# Antibody recognition of a bacterial SH3 domain

The target is a bacterial SH3 domain from Anaerostipes hadrus. Its site spans strands and loops, mixing charged side chains with nonpolar patches.

Target sequence: MKATVCNCEKLCVRANPSKDSNVLTIIDVDTVLECELGESTDWCSITKINGIPAIGYCMSRYLKTDESNNRKEVKHG

Starting antibody Fv: VH: EVQLQQSGPELVQPGASVKISCKTSGYTFTKFPMHWVKQSHGKSLEWIGGIIVGIDEPSYKQSFKDKATLTVDKSSSTAYMELNSLTSEDSAVYYCATGNFGYWGQGTLVTVSA VL: DILLTQSPAILSVSPGERVSFSCRASQSVNILLHWFQQRINGSPRLLIEYINKLQSGIPSRFSGSGSGTDFTLTINSVESEDIADYYCQQHDEDFGTFGSGTKLEIK

The predicted pose of the binder on its target:
């Protein structure tokens, strides 16, 4: 699903879903990524950053996801 | 231009509460978190906690969980920190700062009279 | 808890000298190490993010280096306006820890 970085100026992309894990890169607010959002987890698994394949985890509280937008997406168009 | 304007100095008695305000301008208030930092006289800076303004979700350093309460008023672009049950150990300058600590308020001196 | 130890507590130098500030972390902080300046009667001012990213408007005489647990802030040629306290800080999106600070004095 698509997500956009929000609620922070800069967001850590980490090797594992833990604040103790290595920081792979830092991404800016408004960066668009594709990720798999765990329904009850604090972390999202990244599959793309700005359309480019990537790996890593970031905290879901700093993402505005397609699921948060899907409350308004009942039909296409 | 980003500005964080804090409320004025407070002189209070032990056991009282104080509520410090941090009025913001020059950026979208709900886009970034707000942090609060304590600086006791002659001592280092100490992070108290932060609030994710956009979802109204505070988090606290463990030692401040029972001391501080962070809130926001989105309509006035203002963040608040309330300190309860004040003691002389709470006498300090308190700062608000934006999400990356790039912009700071001017500080609010709280003096708890012995 | 992560502890950031700054040494020495006071640095006393002459104008034009190079000065370096040390910050040591009790455990690896990866790249999440930042530097602040605080002049007398002033609020803290962000100088450097993520070890070596100089902030806009900060003079190029300031630089940062280091990795993991051992970090350095350097001023190539100290000026009188640099009289201040200097703090390292570890933070991510949720949490922050400040170092003990180093006071810079000019002889």
């Amino acid at each position: 699903m698509k997500a956009t970085v929000c609620n922070c100026e800069k967001l850590c992309v980490r090797a594992n879903p833990s604040k103790d894990s290595n920081v792979l890169t830092i991404i800016d607010v408004d960066t668009v990524l594709e990720c798999e959002l765990g329904e009850s987890t604090d972390w999202c698994s990244i599959t793309k950053i700005n359309g480019i394949p990537a790996i890593g985890y970031c905290m879901s509280r700093y993402l505005k996801t397609d699921e948060s937008n899907n409350r308004k997406e009942v039909k296409h168009g | 231009e980003v500005q964080l304007q804090q409320s004025g100095p407070e002189l209070v008695q032990p056991g009282a509460s104080v509520k410090i305000s941090c009025k913001t301008s020059g950026y979208t208030f709900t886009k970034f978190p707000m942090h609060w930092v304590k600086q006791s006289h002659g001592k280092s800076l100490e992070w108290i906690g932060g609030i994710i303004v956009g979802i109204d979700e505070p988090s606290y350093k463990q030692s401040f969980k029972d001391k501080a309460t962070l809130t926001v008023d989105k309509s006035s672009s203002t963040a608040y920190m309330e300190l309860n049950s004040l003691t002389s150990e709470d006498s300090a300058v308190y700062y608000c700062a934006t999400g990356n600590f790039g912009y700071w308020g001017q500080g609010t001196l709280v003096t708890v009279s012995a | 808890d992560i502890l950031l130890t700054q040494s020495p507590a006071i640095l006393s130098v002459s104008p034009g000298e190079r000065v370096s500030f040390s910050c040591r972390a009790s455990q690896s902080v990866n790249i999440l190490l930042h530097w602040f300046q605080q002049r007398i009667n002033g609020s803290p001012r962000l100088l450097i993010e993520y070890i070596n990213k100089l902030q806009s408007g900060i003079p190029s005489r300031f630089s940062g280096s280091g990795s993991g647990t051992d970090f350095t802030l350097t001023i190539n040629s100290v000026e009188s306006e640099d009289i201040a306290d200097y703090y390292c800080q570890q933070h991510d999106e949720d949490f922050g820890t400040f170092g003990s600070g180093t006071k810079l004095e000019i002889k």

Binder residues carry HC (heavy chain) or LC (light chain), numbered sequentially along each chain; unprefixed residues belong to the target. Every structure, and every gain, loss or tie in binding, is estimated by computation rather than measured. Each variant is compared with the parent sequence, the best design up to that point.

## The surfaces around Cys8 and Arg61

The first variant combines HC p.Thr30Phe, at a residue grazing Asn7, with HC p.Pro33Met, where proline rests on Cys8. It is predicted to bind far worse. No reliable pose emerges, so crowding by the larger side chains is only a possibility.

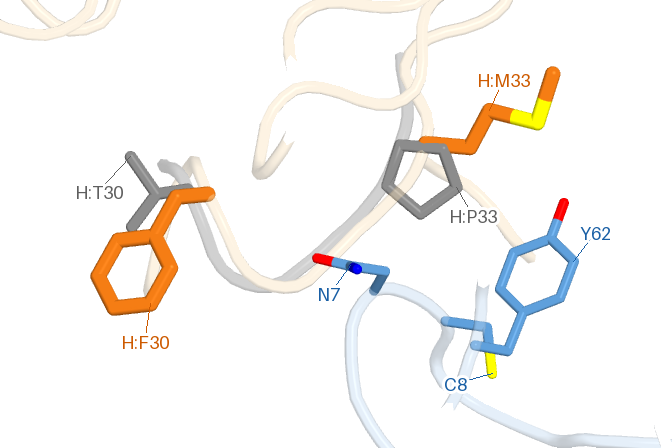
HC p.Thr30Phe and p.Pro33Met overlaid on the parent pose near Asn7, Cys8 and Tyr62, with old side chains gray, new ones orange and target residues blue. The close-ups each come from a single predicted structure, whose polar contacts are dashed; some don't hold up in repeat predictions, and the text doesn't count them.

HC p.Glu57Tyr replaces a salt bridge partner of Arg61, while LC p.Asp94Glu lengthens an acid that pairs with Lys19 and Arg61 and hydrogen-bonds to Tyr62. Predicted affinity is higher, and this becomes the parent sequence. HC Tyr57 lies against Arg61 and hydrogen-bonds to it; LC Glu94 keeps the earlier bonds and reaches Met59. Arginine's flat guanidinium group suits an aromatic neighbor, though either substitution could explain the gain.

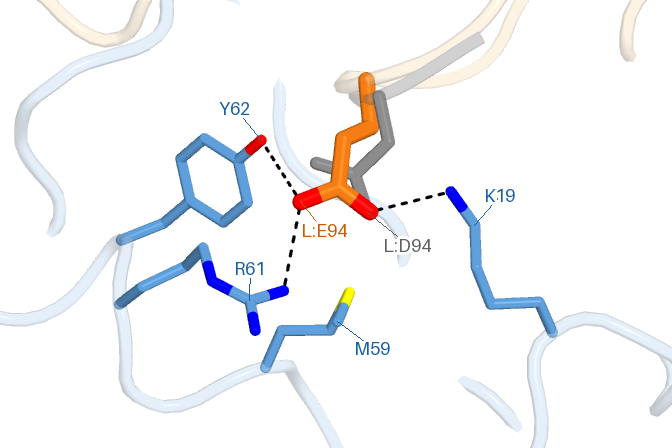
LC p.Asp94Glu with Lys19, Met59, Arg61 and Tyr62.

HC p.Ile52Leu alters a contact with Asn7, Arg61 and Tyr62. It comes with LC p.Asn30Phe, where asparagine hydrogen-bonds to Asn22 and touches Val23, and LC p.Glu94Asp, shortening the acid by Lys19 and Arg61. The combination is computed to be strongly unfavorable. Without a dependable structure, the cause remains open.

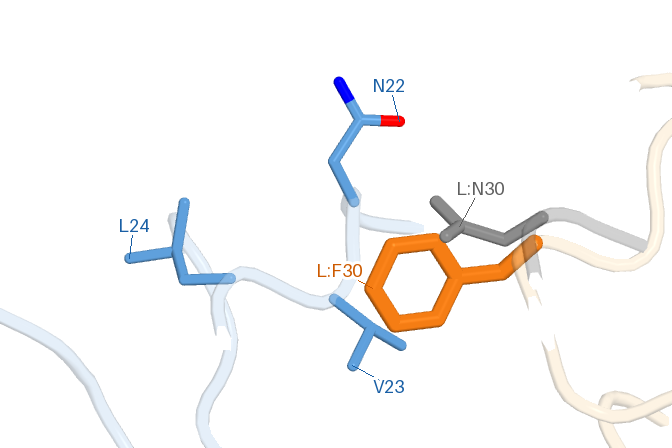
LC p.Asn30Phe overlaid on the parent pose beside Asn22, Val23 and Leu24.

HC p.Ile52Leu, again facing Asn7, Arg61 and Tyr62, is paired with HC p.Gly99Lys, at a glycine brushing Glu9. Predicted affinity is much lower. No trustworthy pose results; lysine could complement Glu9 but may not fit where glycine sits.

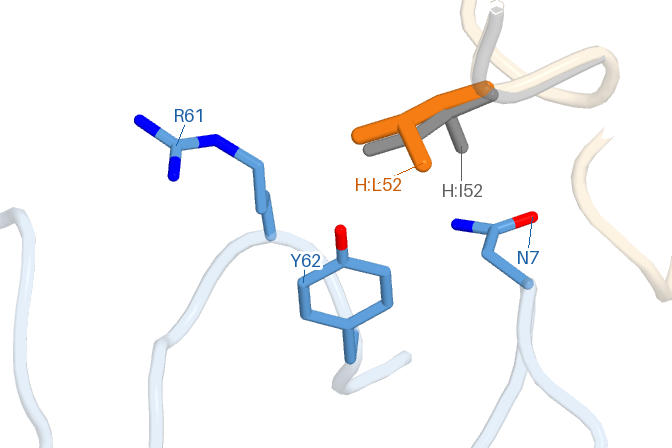
HC p.Ile52Leu overlaid on the parent pose near Asn7, Arg61 and Tyr62.

HC p.Phe32Tyr modifies a ring against Cys8 and Glu9, HC p.Pro33Ile replaces a light contact with Asn7 and Cys8, and LC p.Tyr50Ser removes a ring from Lys10 and Ile26. This variant is predicted to bind far worse. Its placement is uncertain, although serine would plausibly leave a gap.

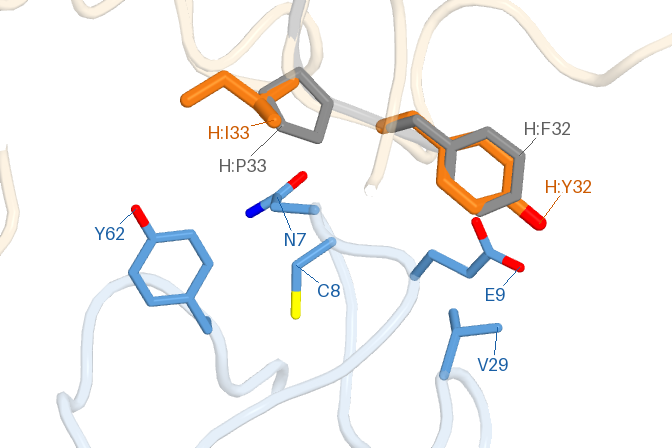
HC p.Phe32Tyr and p.Pro33Ile overlaid on the parent pose near Asn7, Cys8, Glu9 and Val29.

## The Asp20–Val23 loop and its surroundings

HC p.Pro33Asp, at the edge of Asn7 and Cys8, joins HC p.Ile52Leu, by Asn7, Arg61 and Tyr62, and LC p.Asn30Phe, by Asn22 and Val23. The set is computed to be favorable, and all three enter the parent sequence. The HC positions keep their partners, while LC Phe30 spreads across Asp20, Ser21, Asn22 and Val23. That broader coverage may explain the gain, but context matters: the latter two substitutions also appeared together in an unfavorable variant.

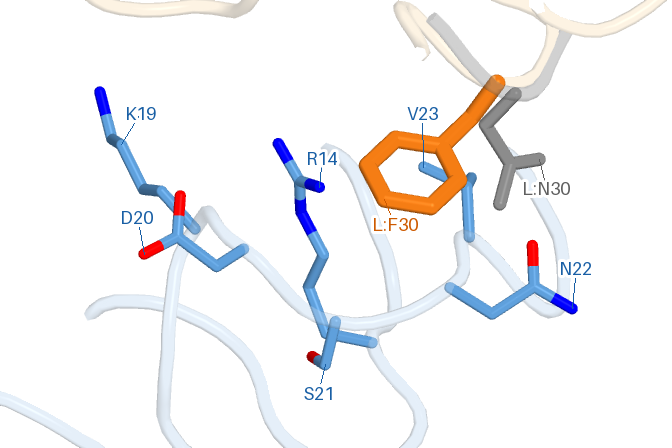
LC p.Asn30Phe with Asp20, Ser21, Asn22 and Val23.

HC p.Phe32Tyr adds a hydroxyl to the ring on Cys8, Glu9 and Val29, and LC p.Leu32Tyr enlarges a residue against Cys12 and Val23. Predicted affinity is far lower. No convincing complex forms, and either position may lack room for tyrosine.

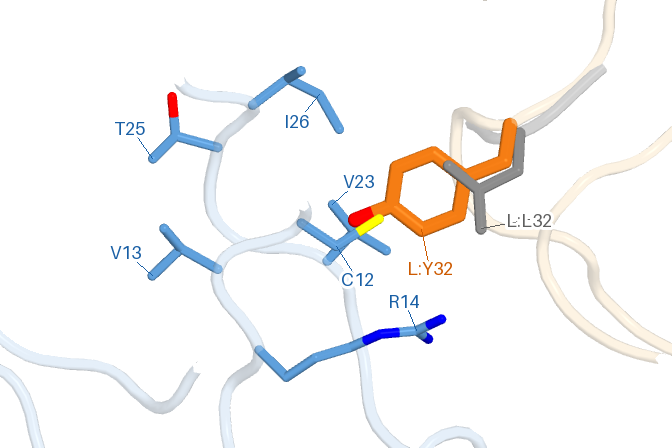
LC p.Leu32Tyr overlaid on the parent pose near Cys12, Arg14, Val23 and Ile26.

HC p.Lys31Thr replaces a lysine that pairs with Asp30, touches Val29 and makes a backbone hydrogen bond with Asn7. Alongside it, HC p.Tyr57Phe removes the hydroxyl by Arg61, and LC p.Leu32Ile reshapes the contact with Cys12 and Val23. The variant is predicted to bind much worse. Its pose is unresolved, but losing the charge and the hydroxyl could both be costly.

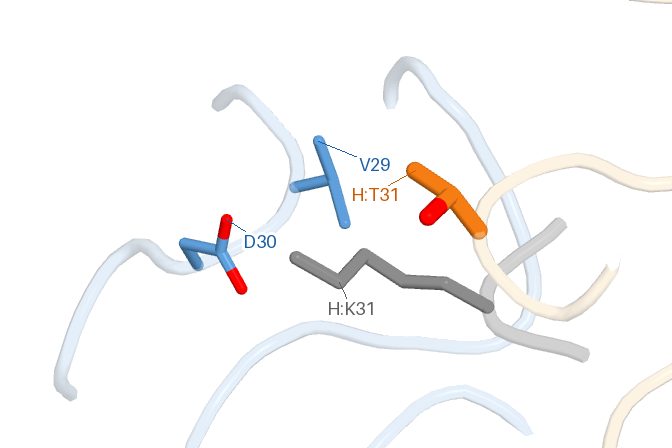
HC p.Lys31Thr overlaid on the parent pose beside Val29 and Asp30.

LC p.Phe30Ile takes the ring off the Asp20–Val23 loop, while LC p.Tyr50Trp enlarges the one on Lys10 and Ile26. The pair is computed to be highly unfavorable. With no secure pose, reduced loop coverage and excess bulk are both conjectures.

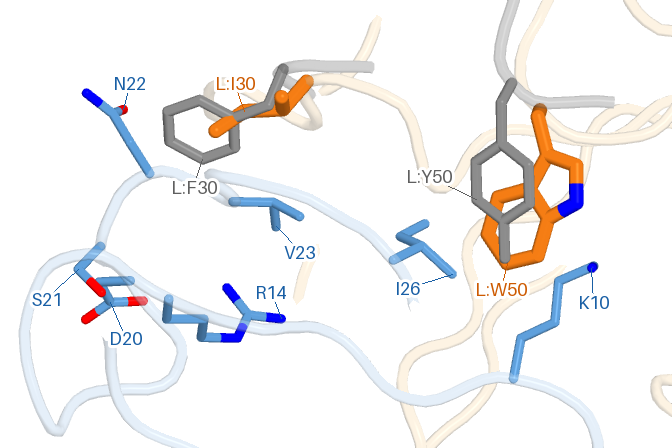
LC p.Phe30Ile and p.Tyr50Trp with Lys10, the Asp20–Val23 loop and Ile26.

## The basic patch at Lys19 and Arg61

LC p.Glu94Asp shortens the acid bridging Lys19 and Arg61, and LC p.Gly96Ala changes a residue with no persistent target contact. This variant is predicted to bind better and becomes the parent sequence. LC Asp94 keeps both salt bridges, LC Ala96 makes no lasting contact, and LC Asp92 loses its bridge to Arg14. These contacts do not explain the gain; alanine might stiffen the binder's loop.

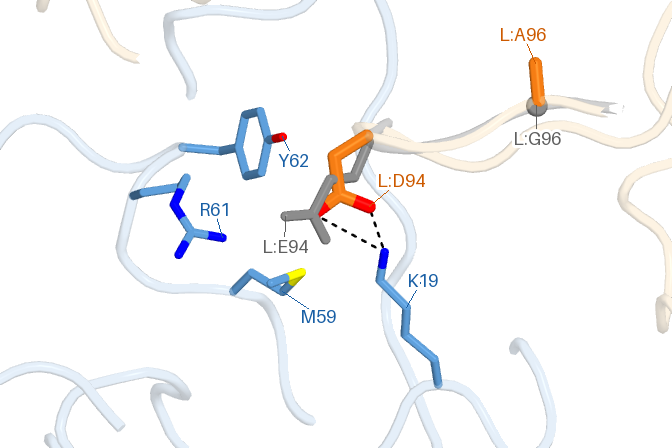
LC p.Glu94Asp and p.Gly96Ala with Lys19, Met59, Arg61 and Tyr62.

HC p.Ile55Val trims a residue skimming Asn7 and Arg61, while LC p.Asp94Met neutralizes the partner of Lys19 and Arg61. Predicted affinity is lower. HC Val55 grazes only Asn7, LC Met94 merely brushes Tyr62, and LC Glu93 loses a backbone hydrogen bond with Tyr62. The missing salt bridges are the likeliest cause.

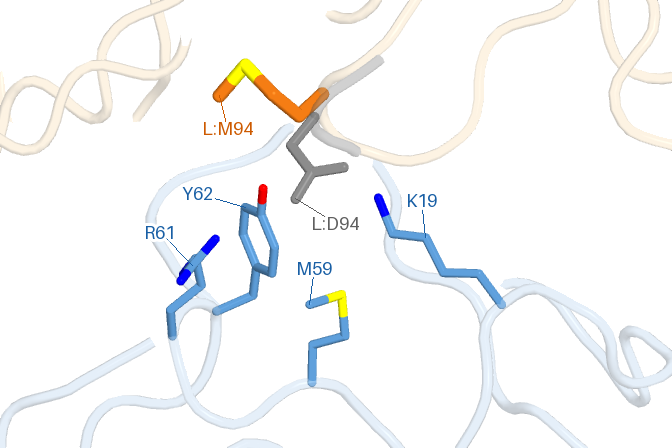
LC p.Asp94Met with Lys19, Met59, Arg61 and Tyr62.

## Val23, Cys12 and the neighboring surface

HC p.Asp33Thr changes a marginal contact with Asn7 and Cys8, and LC p.Phe30Ser shrinks the residue covering the Asp20–Val23 loop. Together they are computed to be strongly unfavorable. HC Thr33 hydrogen-bonds to the Asn7 backbone and LC Ser30 to that of Val23, while LC Asp92 regains Arg14. These polar gains apparently cannot replace the ring's coverage.

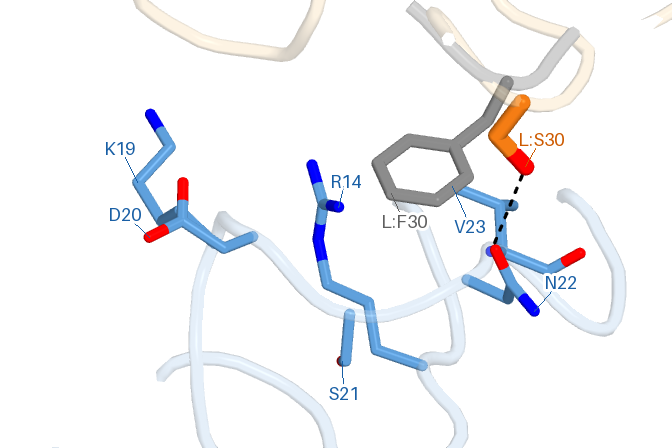
LC p.Phe30Ser with Asp20, Ser21, Asn22 and Val23.

LC p.Phe30Met puts a flexible chain on the same loop, and LC p.Leu32Glu charges the contact with Cys12 and Val23. The variant is predicted to bind far worse. LC Met30 reaches only Asn22 and Val23. LC Glu32 and LC Glu93 both pair with Arg14, but the former leaves Val23 and the latter Cys12. The new salt bridges seem a poor exchange for close packing and a backbone hydrogen bond.

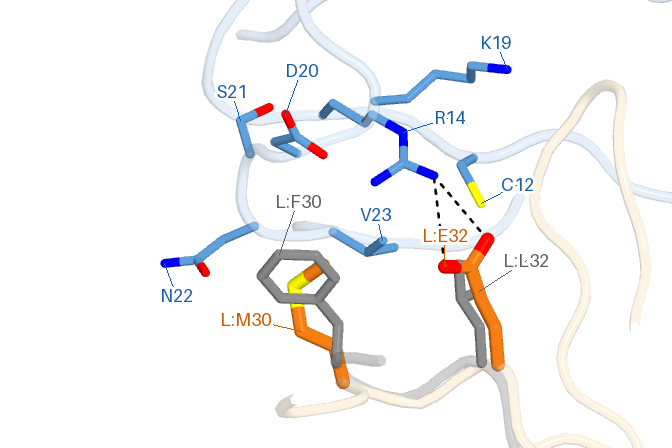
LC p.Phe30Met and p.Leu32Glu with Cys12, Arg14 and the Asp20–Val23 loop.

HC p.Tyr57Asn removes the ring bonded to Arg61, and LC p.Leu32Met lengthens the residue on Cys12 and Val23. Predicted affinity is much lower. HC Asn57 scarcely reaches Arg61, though HC Ser59 gains a hydrogen bond to it. LC Met32 adds Ile26, while LC Phe30 slips off Asp20 and Ser21. Reduced aromatic contact in both regions may be responsible.

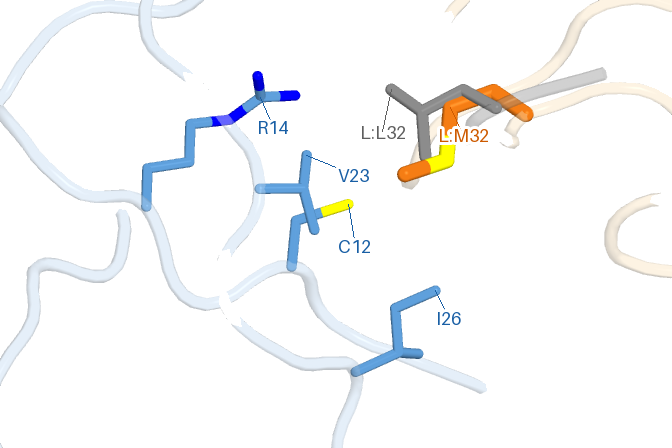
LC p.Leu32Met with Cys12, Arg14, Val23 and Ile26.

HC p.Asp33Gly removes a side chain grazing Asn7 and Cys8, and LC p.Ile31Val shortens one on Val23 and Ile26. With them, LC p.Glu93Tyr replaces a residue that lies against Leu11, Cys12 and Tyr62 and hydrogen-bonds to the Cys12 backbone. The set is computed to be unfavorable. LC Tyr93 keeps that bond and adds Cys8 and Lys10, but HC Gly33 loses Cys8, LC Val31 loses Ile26 and LC Leu32 leaves Val23. Thinner nonpolar packing may outweigh the additions.

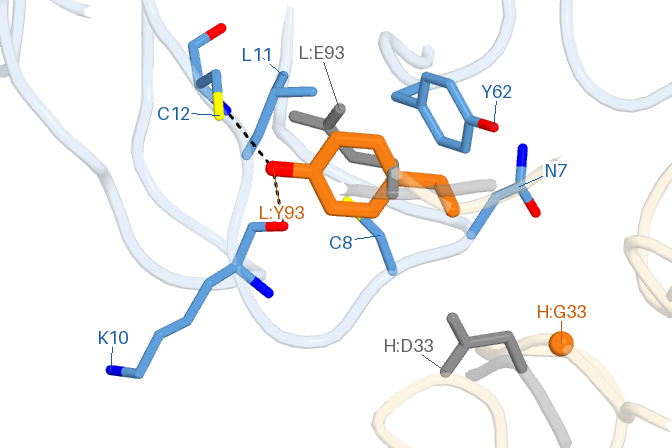
LC p.Glu93Tyr and HC p.Asp33Gly with Asn7, Cys8, Lys10, Leu11, Cys12 and Tyr62.

HC p.Asp33Ile, bordering Asn7 and Cys8, accompanies HC p.Tyr57Leu and LC p.Phe30Ser, which remove the rings on Arg61 and the Asp20–Val23 loop. This variant is predicted to bind far worse. The binder shifts: HC Ile33 meets Leu24, HC Leu57 grazes Thr25, LC Ser30 brushes Asp20, and LC Glu93 loses its Cys12 hydrogen bond. The rings may have helped hold the orientation.

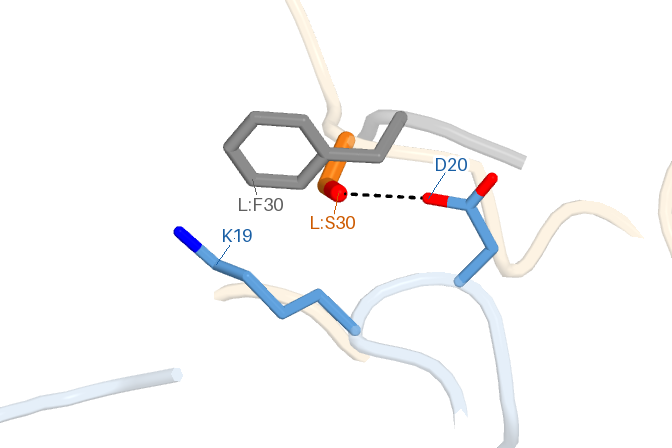
LC p.Phe30Ser near Lys19 and Asp20, with the parent binder overlaid on the variant's pose.

## What the site asks of a binder

The best design carries HC p.Pro33Asp, p.Ile52Leu and p.Glu57Tyr with LC p.Asn30Phe and p.Gly96Ala, while LC position 94 has returned to aspartate. It is predicted to bind far better than the starting antibody, with a confidently modelled interface.

Its sequence: VH: EVQLQQSGPELVQPGASVKISCKTSGYTFTKFDMHWVKQSHGKSLEWIGGILVGIDYPSYKQSFKDKATLTVDKSSSTAYMELNSLTSEDSAVYYCATGNFGYWGQGTLVTVSA VL: DILLTQSPAILSVSPGERVSFSCRASQSVFILLHWFQQRINGSPRLLIEYINKLQSGIPSRFSGSGSGTDFTLTINSVESEDIADYYCQQHDEDFATFGSGTKLEIK

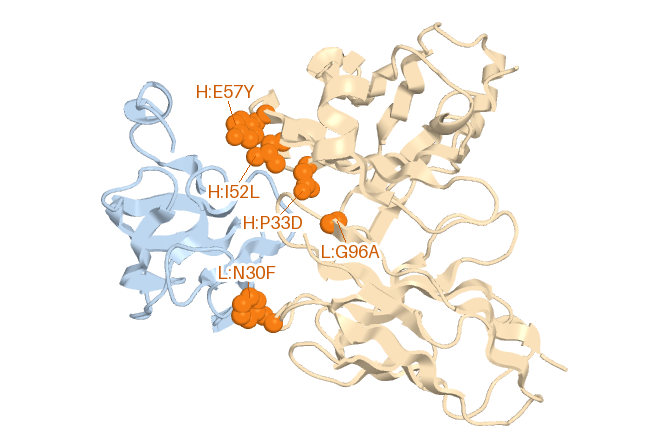
The final complex, with the target pale blue, the binder pale orange and side chains that differ from the start as orange spheres.

The predictions favor aromatic rings at LC Phe30, over the Asp20–Val23 loop, and HC Tyr57, against Arg61. They favor an acid at LC position 94 between Lys19 and Arg61, supported by LC Asp92 at Lys19. LC Glu93 holds the Cys12 backbone, and HC Lys31 complements Asp30.

The preferred packing uses aliphatic side chains at LC Ile31 and LC Leu32 around Val23, and at HC Leu52 by Tyr62. Rings at HC Phe32 and LC Tyr50 cover Cys8–Glu9 and Lys10 with Ile26, respectively.

Because substitutions always came in groups, individual contributions remain inferences. On that basis, the predictions argue against removing these rings, neutralizing LC position 94, replacing LC Leu32, or giving up broad packing for extra hydrogen bonds and salt bridges.